# A nanobody against an Alistipes transcriptional regulator

The nanobody covers a patch formed by a helix near the start of an Alistipes transcriptional regulator and a stretch near its end. Glutamates and arginines share this surface with a few aromatic rings.

Target: MKHETSPEKRLAEWERLAEIIRRSGLSINAFALRIGLPRGENLYRIRRGANGISRDLAERIHARYPQYSIRWLLSGDEQE

Starting nanobody: QVQLVESGGGLVQAGGSLRLACIASGRTSNIVAMAWFRQAPGKEREFVAAIRFATDTPYYGESVKGRFTISRDNAKNTVYLQMNRLKPEDTAVYFCAALENPFYYSFSPSKFDFWGQGTQVTVSS

Predicted starting complex, target first:
């Protein structure tokens, strides 16, 4: 089992978020509004690798899209 | 339902190049990644390369890094594999595969939902 470095962890977090947004059919800004953020800047920071997925963000996503567990959002551990 | 059709295989001398294409048709909107696998006679299917659609991030097996390049044409639902500096060891049937499950990030053959018929690549010495 490999320990991720910070850049690899950031890329994996963005990949999870990017897929969720793509499947929603929404723009980044529209997705942010859907999950209760005032605009997309938090999500753009994650795309740039500046931030990871915070627990607050994971909770907001899970509240609107319960198919994505908080654990999977934060860690990427595969589960159904 | 997704159908995958490979093309571009053939016979080439060692050191040469080939470009494979895989065209996806049908209900393609849920595809999260497409990949190339290869299988030589008597061997297990080996991961070659993949590209994830949300980010266009490419991934490569160790044996092909630096020689093969995967790319995607979004407008045509087509994924390409550029194979350079081919070796006799690259001889195999090359399969295109598509993944729909958004939770899977490993590129094990068992995780892929749709498969093409395969295209033969033969590299002569």
């Amino acid at each position: 089992m490999k320990h991720e470095t910070s850049p690899e962890k950031r890329l994996a977090e963005w990949e999870r978020l990017a897929e969720i947004i793509r499947r929603s059919g929404l723009s980044i800004n529209a997705f942010a509004l859907r999950i209760g953020l005032p605009r997309g800047e938090n999500l753009y920071r994650i795309r740039r690798g500046a931030n990871g997925i915070s627990r607050d963000l994971a909770e907001r996503i899970h509240a609107r899209y319960p198919q994505y567990s908080i654990r999977w959002l934060l860690s990427g551990d595969e589960q159904e | 339902q997704v159908q995958l059709v490979e093309s571009g295989g053939g016979l080439v001398q060692a050191g040469g190049s080939l470009r494979l294409a895989c065209i996806a048709s049908g209900r393609t909107s849920n595809i999260v990644a497409m990949a190339w696998f290869r299988q030589a006679p008597g061997k297990e299917r080996e991961f070659v390369a993949a590209i994830r659609f949300a980010t266009d991030t490419p991934y490569y097996g160790e044996s092909v890094k630096g020689r093969f390049t995967i790319s995607r044409d979004n407008a045509k639902n087509t994924v390409y594999l550029q194979m350079n500096r081919l070796k006799p060891e690259d001889t195999a049937v090359y399969f295109c595969a598509a993944l729909e499950n958004p939770f899977y990030y490993s590129f094990s053959p068992s995780k892929f939902d749709f498969w093409g018929q395969g295209t033969q690549v033969t590299v002569s010495s």

Residues are numbered sequentially along each chain, not by an antibody scheme. All structures and outcomes here are computed, and none has been tested experimentally.

CDR1 and CDR2 lie along the helix, around target residues E15, E19, R22 and R23, while CDR3 reaches the target's Y68, W72 and E78. Each trial makes replacements in the parent, the best nanobody so far.

## Trial 1

With F103N, predicted binding is weaker. F103 in CDR3 rests against the target's Y68 and W72, and a small polar amide probably cannot replace that aromatic packing. The variant has no reliable placement, so its own contacts are unknown.

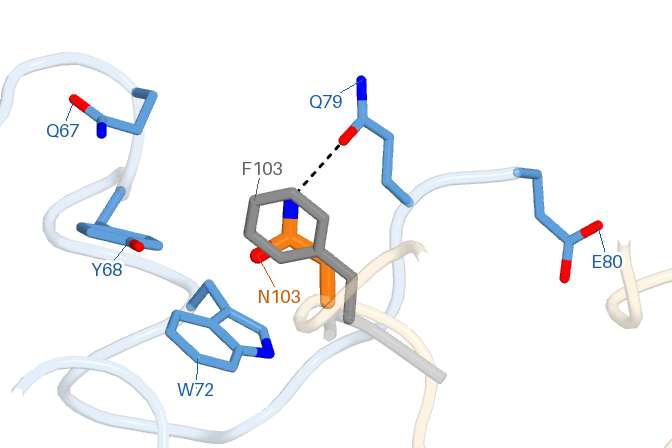
F103N near target Y68 and W72, with the old side chain gray, the new one orange and target residues blue. In every panel, a dashed line is a polar contact in that particular model; the text follows the consensus of the predictions, so the two can differ.

## Trial 2

S29A and Y105D together make predicted binding much weaker, with no dependable pose. S29 only grazes the target's R22, while the backbone of Y105 hydrogen-bonds to target E78. Aspartate may be repelled by that glutamate, though neither replacement is tested alone.

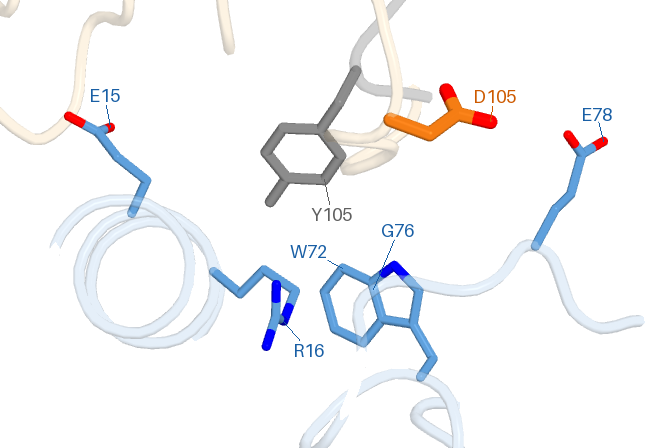
Y105D near target E15, W72 and E78.

## Trial 3

For T55S with F103K, predicted binding is much weaker and the pose uncertain. Serine drops a methyl group where T55 meets the target's W14 and E15, and lysine removes the ring beside Y68 and W72. Lost packing at either site could matter.

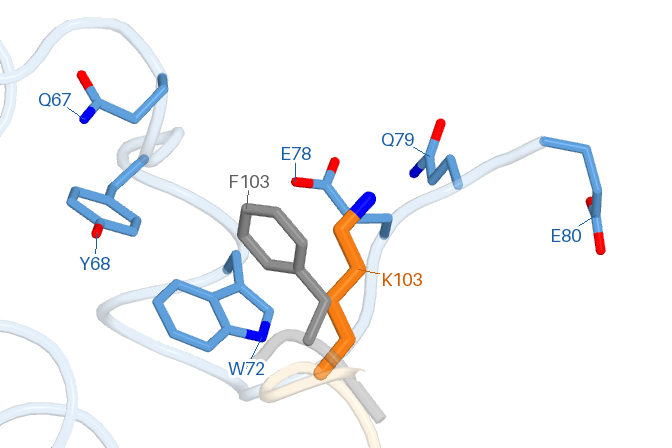
F103K beside target Y68 and W72.

## Trial 4

Y105V alone leaves predicted binding much weaker. Valine could still make the backbone hydrogen bond to target E78, so the parent's contacts do not explain the lost pose. Perhaps a branched, nonpolar side chain disturbs the loop.

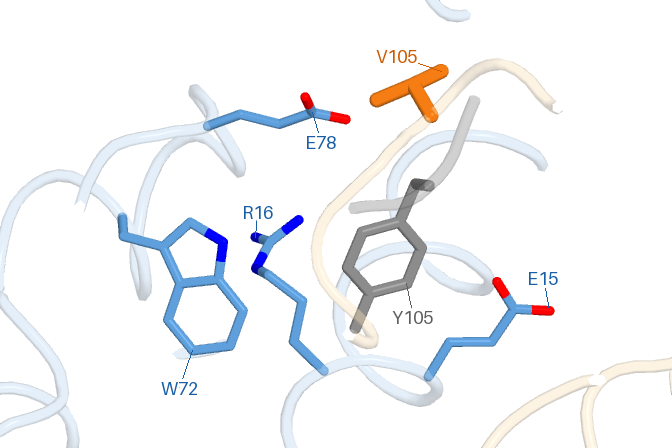
Y105V laid onto the parent's pose, near target W72 and E78.

## Trial 5

Combining I31N, Y59L and Y104F gives much weaker predicted binding and no settled placement. In the parent, I31 bonds through its backbone to target R22, Y59 hydrogen-bonds to E15, and Y104 leans on E78. Both tyrosines lose a hydroxyl beside a glutamate, one possible cost.

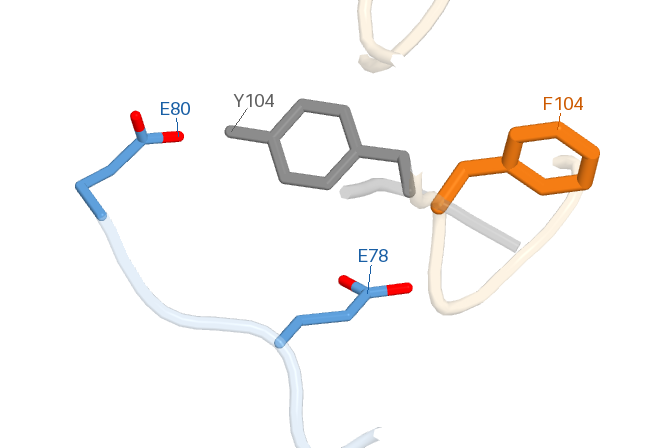
Y104F on the parent's pose, with target E78 and E80.

## Trial 6

After R52L, A54V and F103Q, predicted binding is much weaker, and the complex is unresolved. Leucine removes a positive charge beside target E15, valine adds bulk against A18 and E19, and glutamine gives up the aromatic contact. Any of these could contribute.

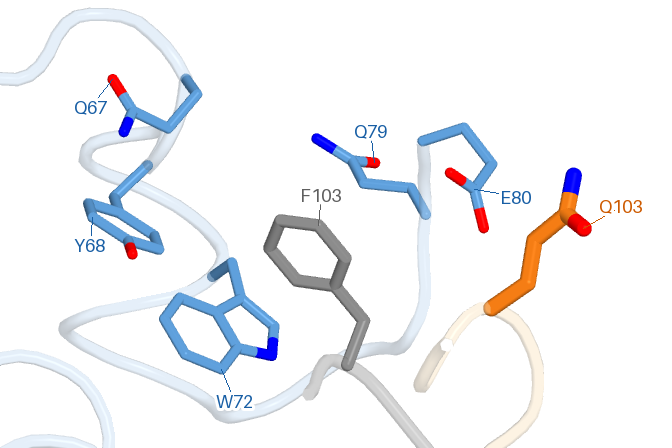
F103Q on the parent's pose, beside target Y68 and W72.

## Trial 7

I31V and N101T bring much weaker predicted binding, without a trustworthy pose. The contacts offer little explanation: I31 holds target R22 through its backbone, and N101 has no consistent contact with the target.

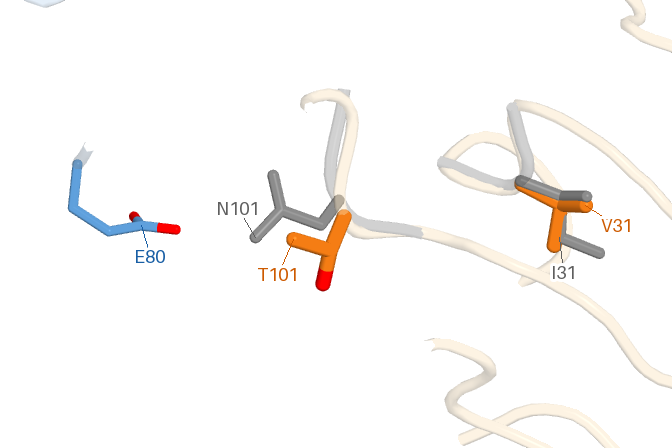
I31V and N101T on the parent's pose, with target E80.

## Trial 8

When T55S is paired with Y59V, predicted binding is much weaker and the placement unclear. Both CDR2 residues touch the target's E15. Serine offers less packing surface, and valine cannot supply tyrosine's side-chain hydrogen bond, so the hold on this glutamate may suffer.

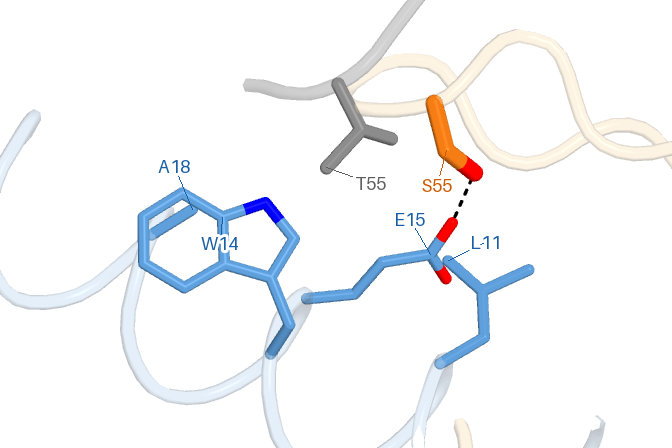
T55S beside target W14 and E15.

## Trial 9

The set V32A, Y59F and Y105E makes predicted binding much weaker, leaving no credible pose. Alanine shrinks the residue touching target E19, phenylalanine lacks a hydroxyl for E15, and glutamate puts negative charge near E78. Their effects cannot be separated.

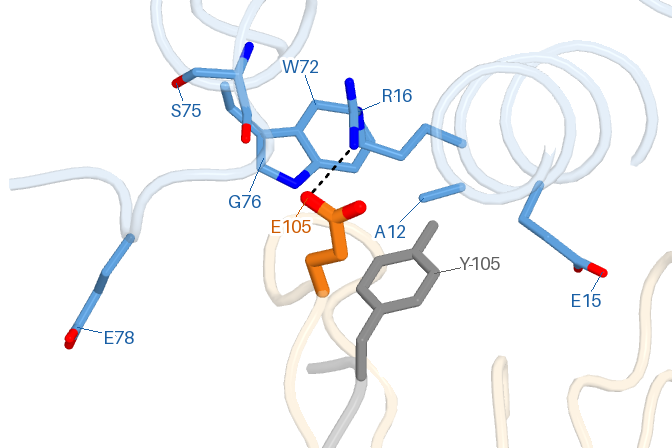
Y105E near target E15 and E78.

## Trial 10

With R52N, Y104H and S106R, predicted binding is again much weaker, and the nanobody finds no firm position. R52 lies against target E15, Y104 lies against E78, and S106 only brushes E78. Losing the arginine near E15 is one plausible cause among several.

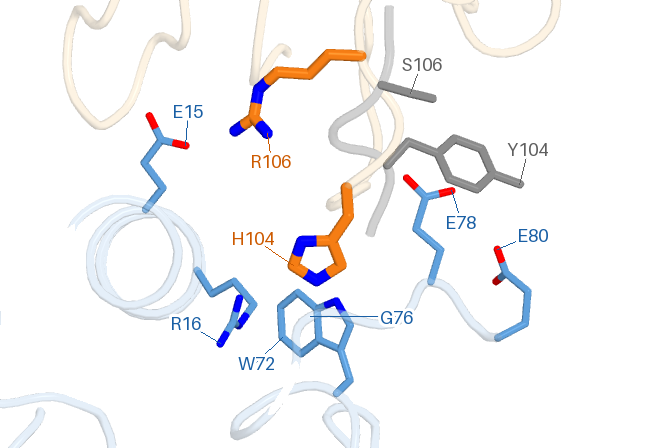
S106R and Y104H on the parent's pose, near target E15 and E78.

## Trial 11

F103K with Y105R leaves predicted binding about the same, and the parent stays. K103 still touches the target's W72 but loses Y68. R105 keeps the backbone bond to E78, adds packing on A12 and forms a salt bridge with E15. Those gains may offset the missing ring.

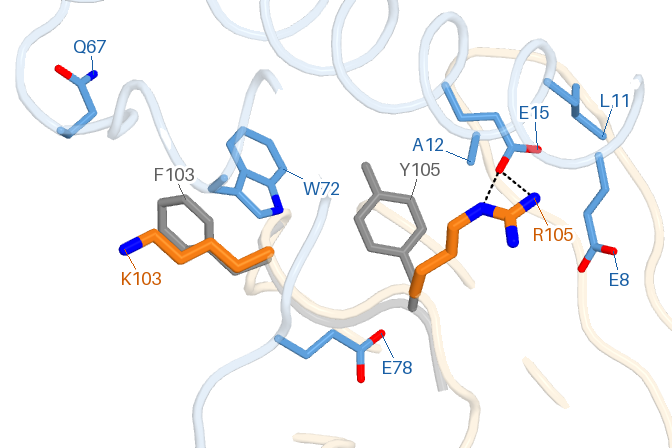
F103K and Y105R among target A12, E15, W72 and E78.

## Trial 12

For S29D, A54R and Y105D, predicted binding is much weaker, with no convincing placement. S29 is marginal to the interface, but A54 sits against the target's A18 and E19, where arginine may not fit. Aspartate at 105 again brings like charges together near target E78.

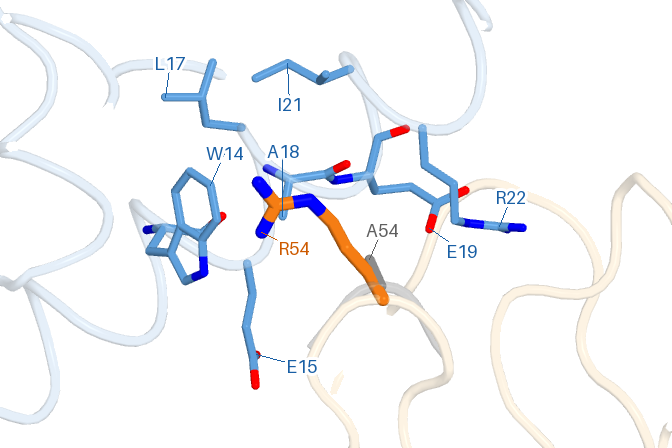
A54R on the parent's pose, beside target A18, E19 and R22.

## Trial 13

S29W and T55R yield much weaker predicted binding and an uncertain complex. Both add bulk, one at the fringe near target R22 and the other against W14 and E15. Crowding is possible, but neither replacement is isolated.

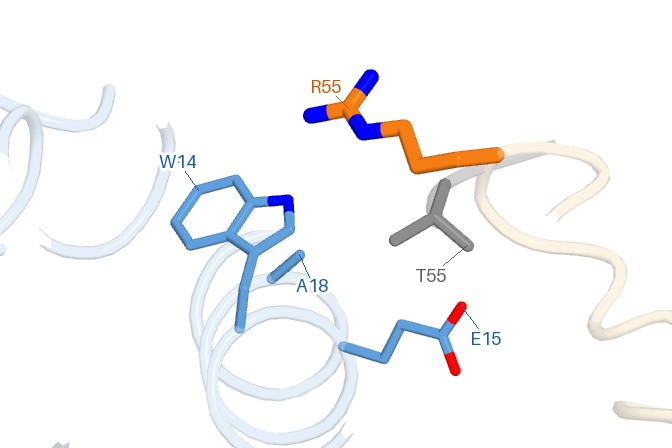
T55R beside target W14, E15 and A18.

## Trial 14

Together, Y59L, E100P and Y104F make predicted binding much weaker, and no pose is dependable. The hydroxyls near target E15 and E78 disappear again. E100 only skims target R23, but proline there could reshape CDR3.

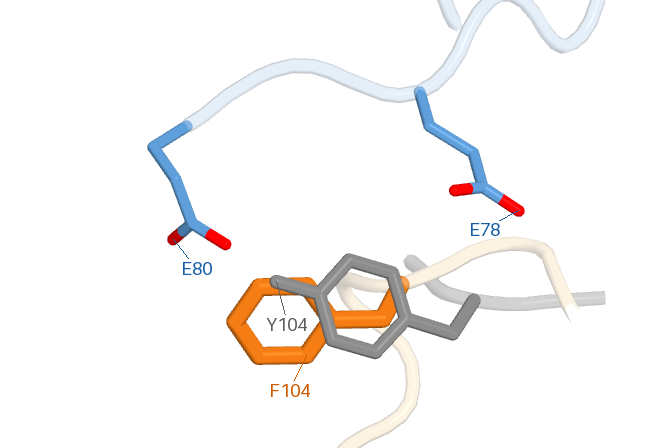
Y104F on the parent's pose, near target E78 and E80.

## Trial 15

With Y104R and Y105N, predicted binding is much stronger, and this becomes the parent. Where Y104 simply leaned on target E78, R104 forms a salt bridge. N105 retains the backbone bond to E78, packs against it and adds a hydrogen bond to the backbone of target G76. Charge pairing and hydrogen bonding appear to suit this acidic loop, though the credit belongs to the pair.

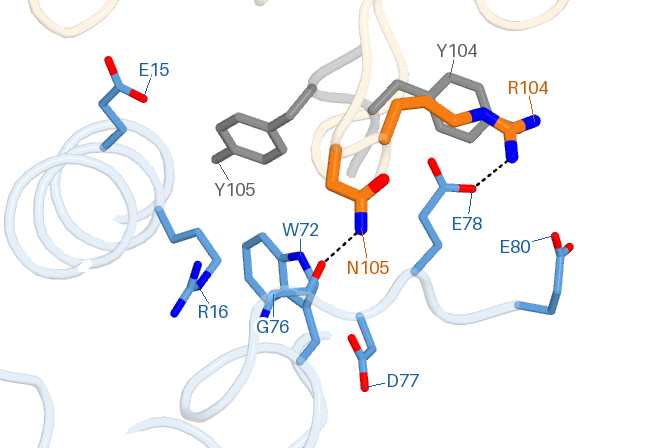
Y104R and Y105N beside target G76 and E78.

## Trial 16

Adding T57N, E100T and K111H makes predicted binding stronger, and all three carry forward. N57 keeps the hydrogen bond to target E15 and now packs there too. T100 preserves the backbone bond to R23 that E100 makes in this parent. H111 gives up lysine's salt bridge and scarcely reaches E78. Closer contact with E15 may help, but the individual contributions are unknown.

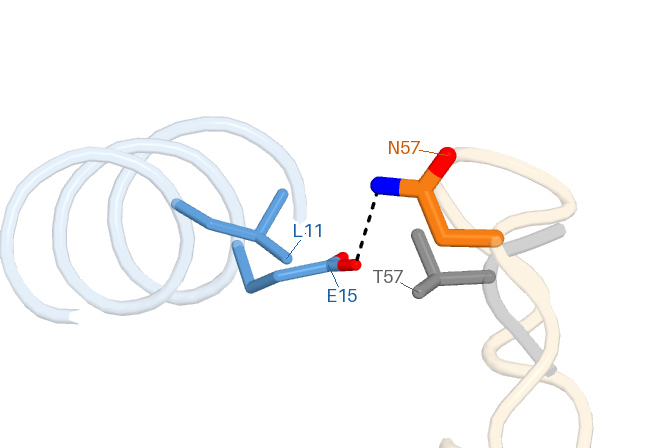
T57N beside target L11 and E15.

## Trial 17

F107Y gives stronger predicted binding and joins the parent. Neither ring touches the target consistently, so contacts do not account for the gain. The added hydroxyl might act within the nanobody, steadying CDR3.

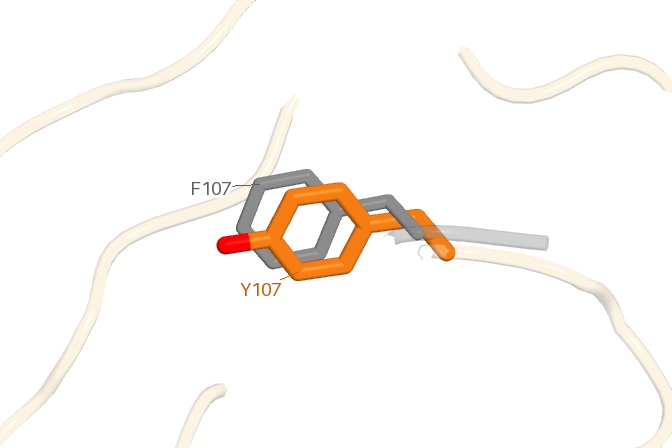
F107Y, with no target residue close enough to be drawn.

## Trial 18

With R52W, predicted binding is much weaker, and the parent stands. R52 now both packs against target E15 and forms a salt bridge with it, whereas the tryptophan variant has no reliable pose. Tryptophan is neutral, like the leucine and asparagine tried here, which suggests that the charge matters.

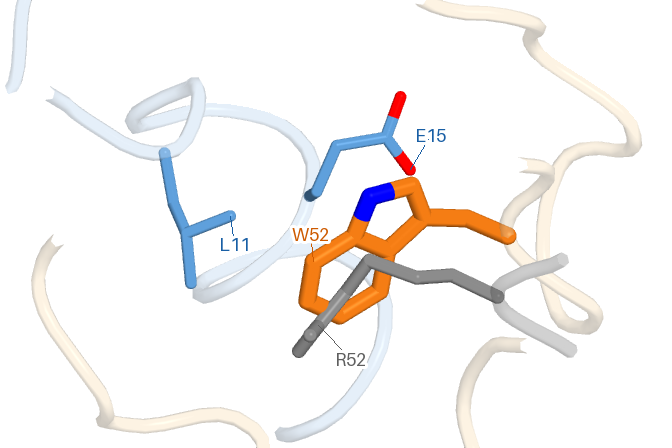
R52W near target L11 and E15.

## What this target wants from a binder

The best design comes from trial 17 and carries T57N, E100T, Y104R, Y105N, F107Y and K111H. Its predicted binding is much stronger than that of the starting nanobody, and its interface is modelled with confidence.

Final nanobody: QVQLVESGGGLVQAGGSLRLACIASGRTSNIVAMAWFRQAPGKEREFVAAIRFATDNPYYGESVKGRFTISRDNAKNTVYLQMNRLKPEDTAVYFCAALTNPFRNSYSPSHFDFWGQGTQVTVSS

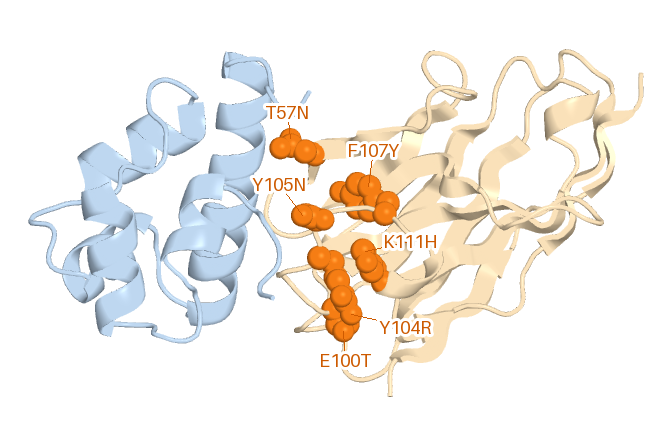
The final complex, with the target pale blue, the nanobody pale orange and side chains that differ from the start as orange spheres.

The predictions favor charged and polar partners for two target glutamates. E15 takes a salt bridge from the nanobody's R52 and hydrogen bonds from T55, N57 and Y59. E78 takes a salt bridge from R104 and a backbone bond from N105, which also reaches target G76.

Elsewhere, the nanobody's F103 supplies a ring for target Y68 and W72, and the compact V32 and A54 fit against the helix. Target R22 and R23 are held by backbone bonds from nanobody positions 29 to 31 and 100. Away from the interface, tyrosine is favored over phenylalanine at 107.

The clearest replacements to avoid are tryptophan at 52, asparagine at 103 and valine at 105. Acids at 105, bulk at 54 or 55, and loss of the Y59 hydroxyl also accompany weaker predicted binding, but only in combinations, so those warnings are less certain.